# Mutating a nanobody against a substrate-binding domain from Pseudomonadota

Target, a substrate binding domain-containing protein (possibly just one domain of it): MTDRYLDLVAEGVTLAIRIGRLDDSSLVARKLMDNRRLLVASPAYLAQHGAPAAVADLAAHVCLNLAVNRDAELWRLTGPDGERSLRPQGRIRADNGDAIRQLAIDGLGIAFLSSATVAAALDSGELVQVLPQWGGRPSGVYGVCPQRPAPPSARAAMDFLASRWA

Starting nanobody: QVQLQESGGGLVQAGGSLRLSCAASGTIFRIYGMGWYRQAPGKERELVAGITSGGRTNYADSVKGRFTISRDNAKNTVYLQMNSLKPEDTAVYYCAVLARRYRSGNYFPFYWGQGTQVTVSS

The predicted pose of the binder on its target:
């Protein structure tokens, strides 16, 4: 699990942004948004290559792989029939979902990215969901603070982020 | 490769009827919504009618009661039955593939046919 940190310089408070599930109850945490990995592609890609009708059809498509860890090499999809797994074709060494999103927007393939990463592109129509009944396990994006109780500045920062990301 | 094949346009007298057809690639048709849009000269393209993959329909106010959208899943074809045509219905009519916007859930067109001319004479 990869965390990113915000340090509130004037306060010396650390605020982490975590994606996934929170298992440690010792942290002060606030859910900033719902999150689920979604299969997405651009209209241009779909015009040229068609859309997959079933998970098995992904084997015939260019899949953009985010190789952050071992799980990024295996796409675990949850859908109407339960879970299915596939290993995407191709190799992209990146720990940056923003780069994969841009490659997908440019029409280079199908991506499997968190909803937080692709929501704006899906709303604008730069990306379209493929296999929309399938996706990753539901999770969340959380702001976490190691200090208990959370200082007012940390609470204000979490409130701001939640309002901006909702 | 996605293909949308429109047919049924032409010249018709006011009060008459036309039926537009749009055959779509099977994988696209079963996953996404379909719609008809029109564009009159000098105007922006506007939604005429839409139908979801599950069959739920919606219409522009200007055509309600006169136009009917339907789909035939076995033929991967969407139809627009246009009755009681008026000269103001004159436009190029476009078949479109629709996806849902992620946050709002509203539908938007992401792929277009080439269009078919409908001309309604007085």
């Amino acid at each position: 699990m990869t965390d990113r940190y915000l340090d509130l310089v004037a306060e010396g408070v650390t605020l982490a942004i975590r994606i996934g599930r929170l298992d440690d109850s010792s942290l002060v945490a606030r859910k900033l948004m719902d999150n689920r990995r979604l299969l997405v592609a651009s209209p241009a890609y779909l015009a040229q290559h068609g859309a997959p009708a079933a998970v098995a059809d992904l084997a015939a498509h260019v899949c953009l792989n985010l190789a952050v860890n071992r799980d990024a090499e295996l796409w675990r999809l949850t859908g109407p029939d339960g879970e299915r797994s596939l290993r995407p074709q191709g190799r992209i060494r990146a720990d940056n979902g923003d780069a994969i999103r841009q490659l997908a927007i440019d029409g280079l393939g199908i991506a499997f990215l968190s909803s937080a990463t692709v929501a704006a592109a899906l709303d604008s129509g730069e990306l379209v969901q493929v296999l929309p009944q399938w996706g990753g396990r539901p999770s969340g994006v959380y702001g976490v603070c190691p200090q208990r109780p959370a200082p007012p500045s940390a609470r204000a920062a979490m409130d701001f982020l939640a309002s901006r990301w909702a | 490769q996605v293909q949308l094949q429109e047919s049924g346009g032409g010249l018709v007298q006011a009060g008459g009827s036309l039926r537009l057809s749009c055959a779509a690639s099977g994988t696209i048709f079963r996953i996404y919504g379909m719609g008809w849009y029109r564009q009159a000269p000098g105007k922006e393209r506007e939604l005429v009618a839409g139908i979801t993959s599950g069959g739920r329909t919606n219409y522009a106010d200007s055509v309600k009661g006169r136009f009917t959208i339907s789909r035939d899943n076995a033929k991967n074809t969407v139809y627009l039955q246009m009755n009681s045509l008026k000269p103001e219905d004159t436009a190029v009519y476009y078949c479109a593939v629709l996806a849902r916007r992620y946050r709002s859930g509203n539908y938007f067109p992401f792929y277009w046919g080439q269009g078919t001319q409908v001309t309604v004479s007085s």

The site centred on two helical stretches of the target, one bearing Pro43, Ala47 and Gln48, the other Ala119, Leu122 and Asp123. Nearby loops supplied Ala51, Ala53, Gly125, Val128 and Gln129, and a strand added Leu38. The nanobody met this largely nonpolar surface with CDR1, CDR3 and its N-terminus.

All structures and binding outcomes here were computed, and nothing was measured. Numbering is sequential along each chain, with no antibody scheme applied. Every mutation is in the binder, and "the template" means the best design up to that point.

## 1. Ile31Val

Ile31, in CDR1, rested against the target's Ala51 and Ala53. Carrying Ile31Val, the binder was predicted to bind better than the starting design, and it became the template. Valine kept the contact with Ala53 and gave up Ala51. A shorter β-branched side chain may have sat more comfortably against this loop.

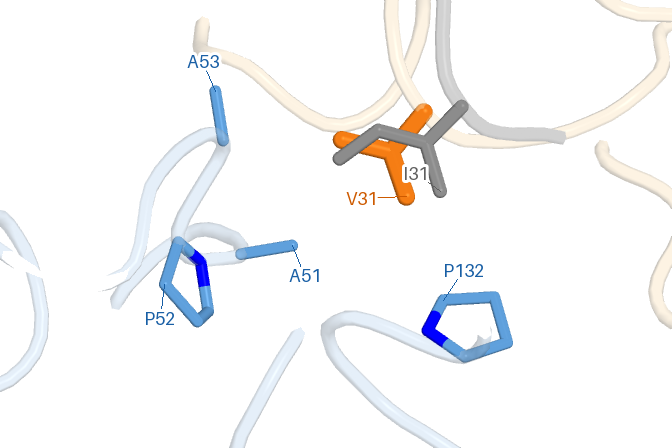
Ile31Val beside target Ala51, Pro52 and Ala53, with the old side chain gray, the new one orange and target residues blue. Here and below, any dashes link polar atoms that lie close in one sampled model; the text counts only contacts that most of the models share.

## 2. Ala99Pro

Ala99, early in CDR3, leaned on the target's Val128. Ala99Pro appeared to impair predicted binding severely and was dropped. No reliable complex emerged. Proline restricts the backbone and removes an amide hydrogen, so it may have distorted the loop that supplied much of the interface.

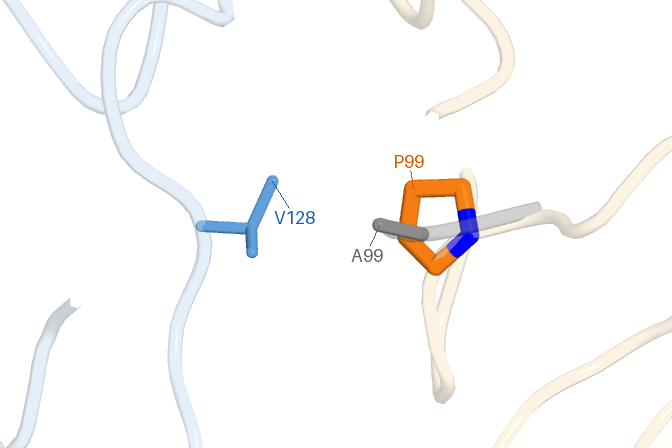
Ala99Pro laid onto the template's pose, next to target Val128.

## 3. Tyr102Lys

Tyr102 of CDR3 lay across the target's Leu38, Ser115, Ala119 and Leu122. In silico, the Tyr102Lys variant's affinity fell far below the template's. The binder could not be placed with confidence. A flexible, charged chain was probably a poor substitute for a broad ring on this mostly hydrophobic patch.

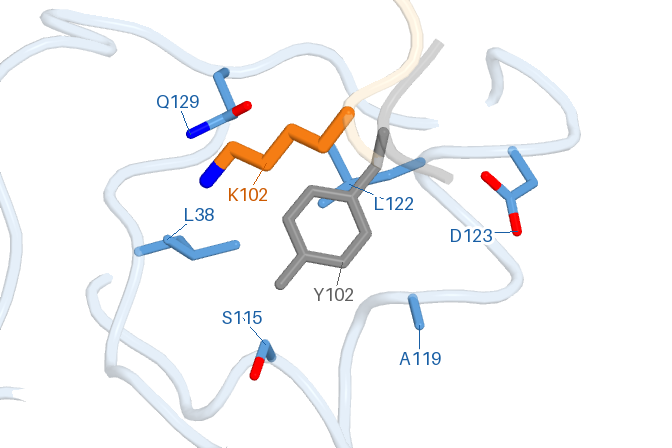
Tyr102Lys laid onto the template's pose, among target Leu38, Ser115, Ala119 and Leu122.

## 4. Tyr102Ala/Arg103Gln

Tyr102 covered that same patch, while its neighbour Arg103 formed a salt bridge and a backbone hydrogen bond with the target's Asp123. When Tyr102Ala/Arg103Gln was applied, expected binding went down sharply, so neither mutation was kept. There was no dependable pose to inspect. Alanine removed the ring and glutamine removed the charge, and either loss could have been responsible.

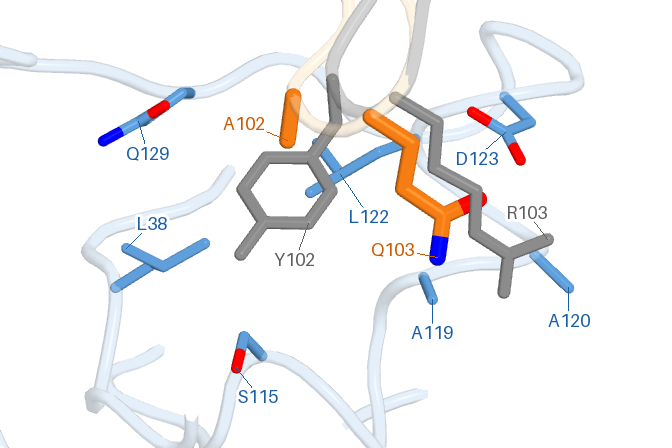
Tyr102Ala/Arg103Gln with target Leu38, Ala119, Leu122 and Asp123.

## 5. Tyr32Ser/Arg103Val

Tyr32, in CDR1, hydrogen-bonded to the backbone of the target's Gln129, and Arg103 paired with Asp123. In the Tyr32Ser/Arg103Val variant, modelled recognition of the target was much poorer, and the template stood. Again no convincing complex formed. Valine cannot make a salt bridge and serine has far less reach than tyrosine, but this design alone could not apportion the blame.

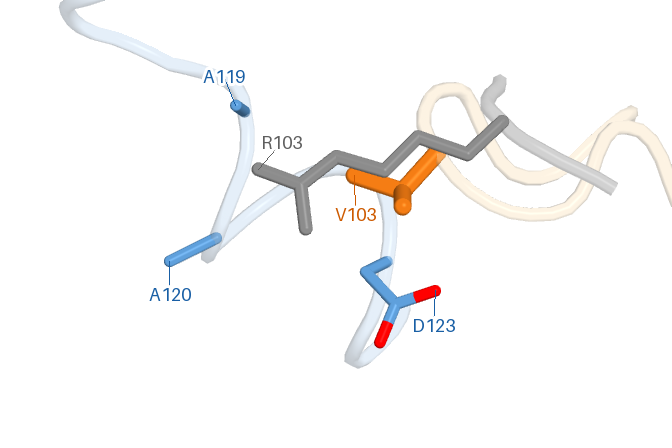
Arg103Val near target Ala119, Ala120 and Asp123.

## 6. Tyr102Phe/Tyr111Arg

Tyr102 sat on the patch around the target's Leu38 and Leu122, and Tyr111, at the end of CDR3, touched Ala47. Carrying Tyr102Phe/Tyr111Arg, the binder was predicted to bind far worse than the template, and the pair was discarded.

Phe102 retained the tyrosine's packing and added a backbone hydrogen bond to Asp123, while Arg111 still touched Ala47. Elsewhere, the binder's Thr27 gained contact with Ala53 and its Val2 stopped packing against Ala47. These small shifts did not explain so large a drop. The missing hydroxyl or the new charge beside a nonpolar residue may have mattered, but neither was tested alone.

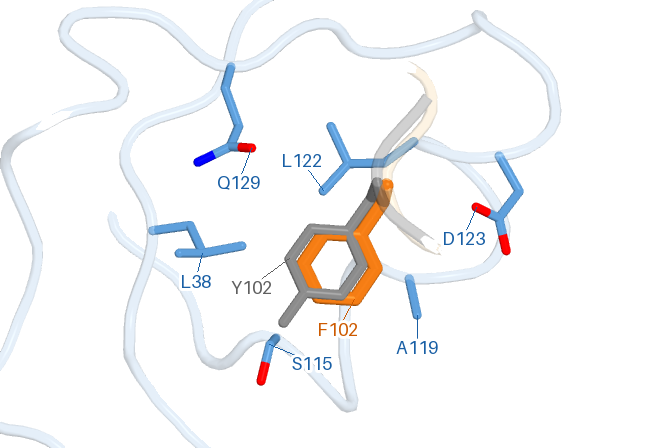
Tyr102Phe against target Leu38, Ser115, Ala119, Leu122 and Asp123.

## 7. Thr27Gln/Tyr111Val

Thr27, in CDR1, hydrogen-bonded to the backbone of the target's Ala51, and Tyr111 rested on Ala47. Thr27Gln/Tyr111Val appeared to improve computed binding, and both mutations joined Ile31Val in the template.

Gln27 only grazed Ala51, and Val111 kept the Ala47 contact. The binder's Gln1 gained a backbone-to-backbone hydrogen bond with the target's Gln48, and Phe110 reached Leu46, although Tyr102 lost touch with Ser115. The binder may have settled more snugly against the Ala47 helix, but neither mutation could be credited individually.

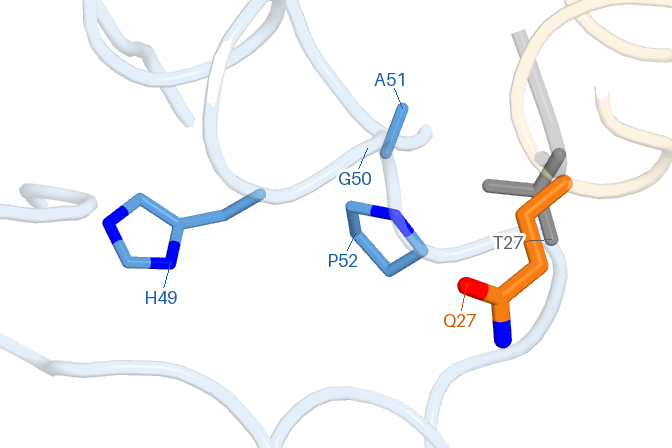
Thr27Gln beside target His49, Gly50, Ala51 and Pro52.

## 8. Phe108Gln/Phe110Trp

In CDR3, Phe108 covered the target's Gly125 and Val128, and Phe110 pressed on Pro43 and Leu46. In silico, the Phe108Gln/Phe110Trp variant's affinity declined steeply relative to the template, and it was set aside. No trustworthy pose was found. Glutamine may have been too polar for its spot, tryptophan too bulky for its own, or both.

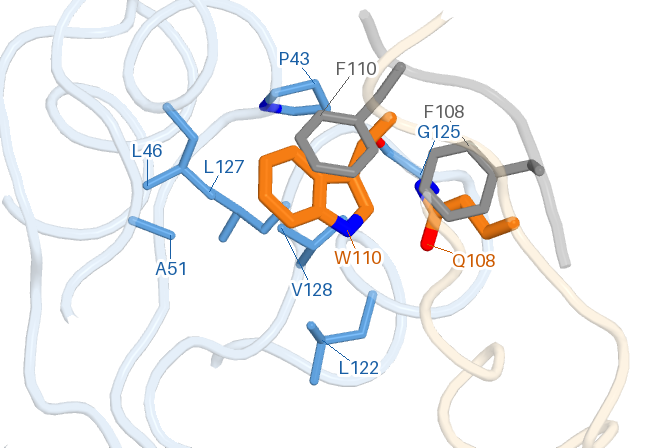
Phe108Gln/Phe110Trp with target Pro43, Leu46, Gly125 and Val128.

## 9. Tyr32Ser

In the current template, Tyr32 touched the target's Ala51 and Val128 and hydrogen-bonded to the Gln129 backbone. With Tyr32Ser applied, predicted binding went up, and this design became the template.

Ser32 made no consistent contact with the target. However, Phe108 now reached Pro43 and Phe110 reached Ala47, while Tyr102 lost Ala119 and Arg103 lost its backbone hydrogen bond to Asp123. Removing the large ring may have let the two phenylalanines seat better. This also cast suspicion on Arg103Val in design 5, though that design used an earlier template.

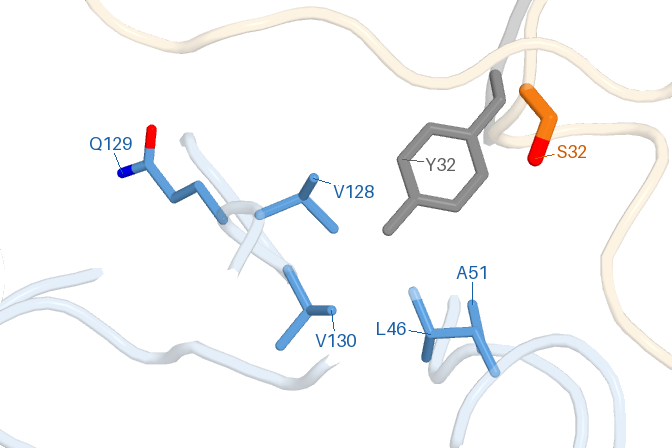
Tyr32Ser near target Leu46, Ala51, Val128 and Gln129.

## 10. Phe108Tyr

Phe108 now lay against the target's Pro43, Gly125 and Val128. In the Phe108Tyr variant, predicted recognition of the target was far poorer, so phenylalanine stayed. The modelling gave no reliable placement. Since the only addition was a hydroxyl, the spot probably lacked either room or a hydrogen-bonding partner for it.

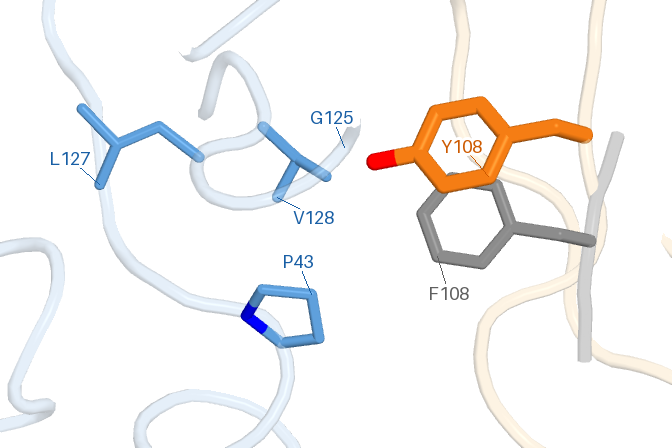
Phe108Tyr with target Pro43, Gly125, Leu127 and Val128.

## 11. Arg30Gln/Phe108Tyr

Arg30, in CDR1, had no lasting contact with the target, whereas Phe108 touched Pro43, Gly125 and Val128. Carrying Arg30Gln/Phe108Tyr, the binder was expected to bind much worse than the template and was not kept. Its pose was again uncertain. Phe108Tyr had done this much on its own, so the design showed only that Arg30Gln did not rescue it.

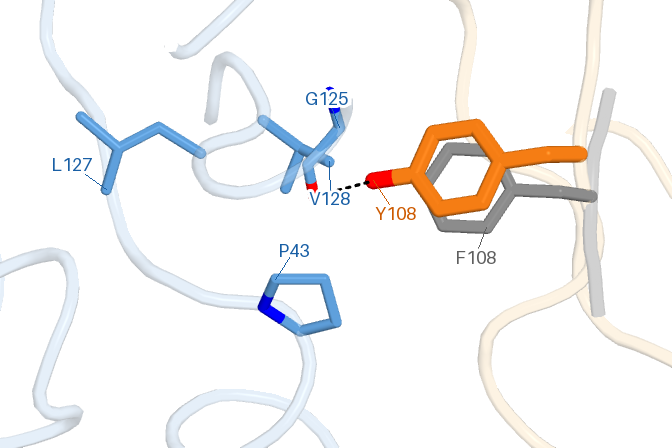
Phe108Tyr, from the double mutant, near target Pro43, Gly125 and Val128.

## 12. Arg101Lys

Arg101, in CDR3, only brushed the target's Leu122, Asp123, Ser124 and Gly125. Arg101Lys appeared to have little effect on modelled binding, and the template kept its arginine. Lysine settled against Ser124 and Gly125. Both side chains are long and positively charged, which probably made them interchangeable at such a loose contact.

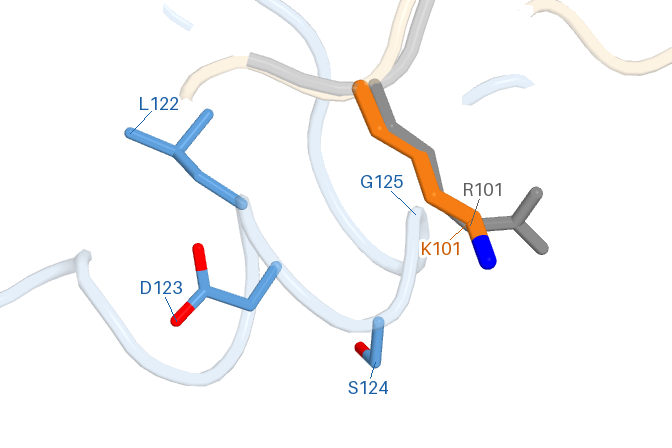
Arg101Lys alongside target Leu122, Asp123, Ser124 and Gly125.

## 13. Thr52Ser/Arg101Lys

Thr52, in CDR2, made no regular contact with the target, and Arg101 skimmed the stretch from Leu122 to Gly125. In silico, the Thr52Ser/Arg101Lys variant's affinity was about on par with the template's, and nothing was carried forward. Ser52 likewise stayed clear of the target, and Lys101 rested on Gly125. Trimming a methyl group outside the contact surface evidently changed little.

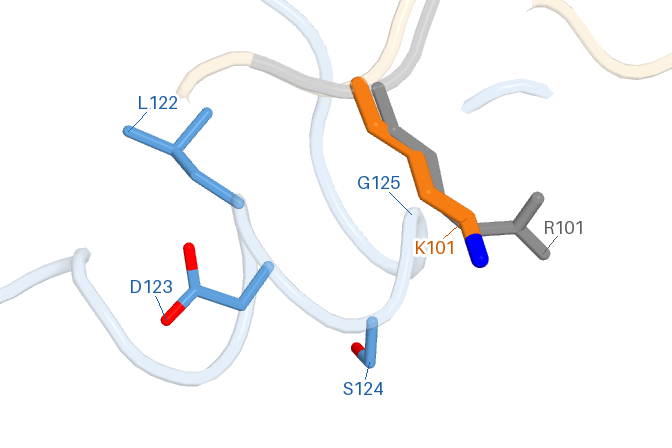
Arg101Lys, from the double mutant, by target Leu122, Asp123, Ser124 and Gly125.

## 14. Arg100Phe

Arg100, in CDR3, made only glancing contact with the target's Val128. When Arg100Phe was applied, computed binding dropped a long way, and the arginine was retained. No credible complex resulted. So faint a contact could not account for that, and the arginine may instead have helped maintain the shape of CDR3.

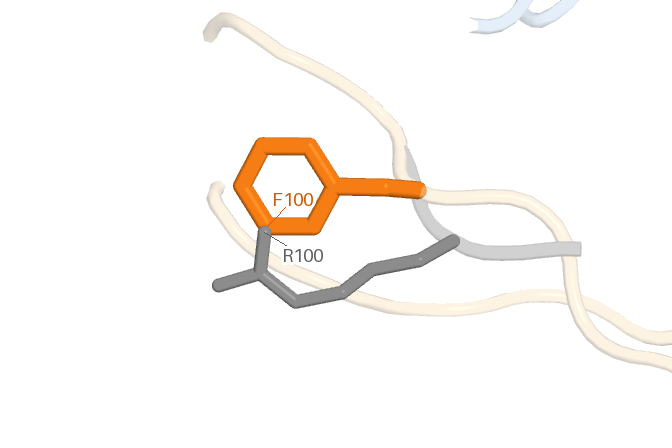
Arg100Phe, with no target residue close enough to be drawn.

## 15. Val31Leu

Val31 sat against the target's Ala53. In the Val31Leu variant, predicted recognition of the target was much poorer, and no well-defined pose was obtained. Size alone was an unlikely cause, since the equally large isoleucine had been accommodated in the starting design. Leucine branches farther from the backbone, so this position may have preferred a β-branched shape.

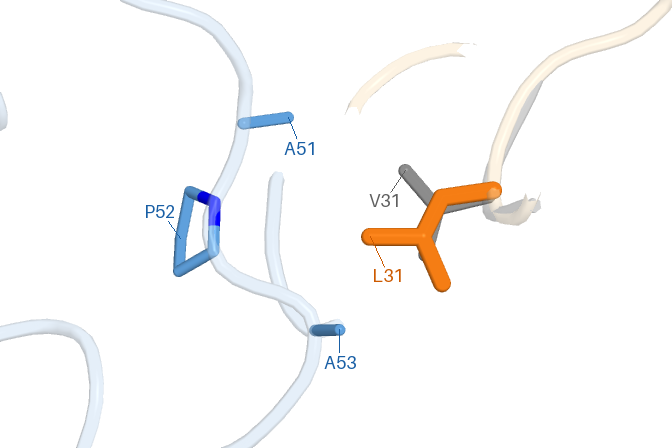
Val31Leu laid onto the template's pose, beside target Ala51, Pro52 and Ala53.

## The best design and what the target wanted

Design 9, carrying Thr27Gln/Ile31Val/Tyr32Ser/Tyr111Val, was the best overall. It was predicted to bind far better than the starting nanobody, with moderate confidence in the modelled interface.

Final sequence: QVQLQESGGGLVQAGGSLRLSCAASGQIFRVSGMGWYRQAPGKERELVAGITSGGRTNYADSVKGRFTISRDNAKNTVYLQMNSLKPEDTAVYYCAVLARRYRSGNYFPFVWGQGTQVTVSS

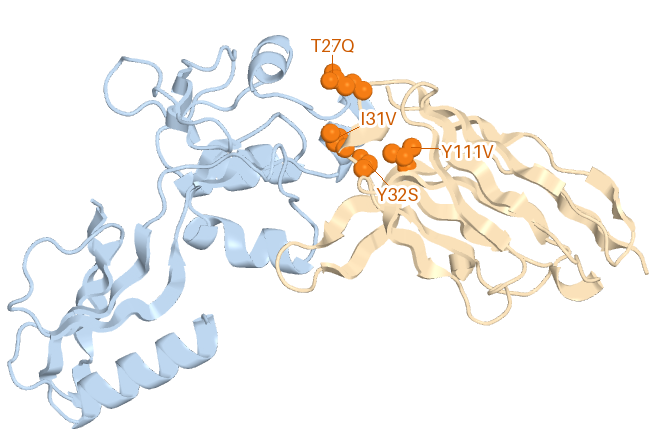
The final complex, with the target pale blue, the binder pale orange and side chains that differ from the start as orange spheres.

The predictions favored an interface carried by CDR3 aromatics. The binder's Phe108 covered the target's Pro43, Gly125 and Val128, Phe110 covered Pro43, Leu46 and Ala47, and Tyr102 lay on Leu38, Leu122 and Gln129. Arg103 added a salt bridge to Asp123. Both designs that removed this charge fared badly, though each carried another mutation.

Around that core, the predictions favored compact side chains in the binder: valine at 31 against Ala53, serine at 32 and, as part of a pair, valine at 111 against Ala47. Its partner mutation placed Gln27 where, in the final model, it hydrogen-bonded to Asp57 and through its backbone to Ala51. The binder's Ile28 touched Leu46, and Gln1 and Val2 made backbone hydrogen bonds with Gln48 and Ala47. Conservative swaps at 52 and 101 were tolerated.

The predictions argued against even a hydroxyl on Phe108, and against lysine at 102, proline at 99, phenylalanine at 100 and leucine at 31. Arginine at 111 and tryptophan at 110 were also suspect, although each was seen only in a double mutant.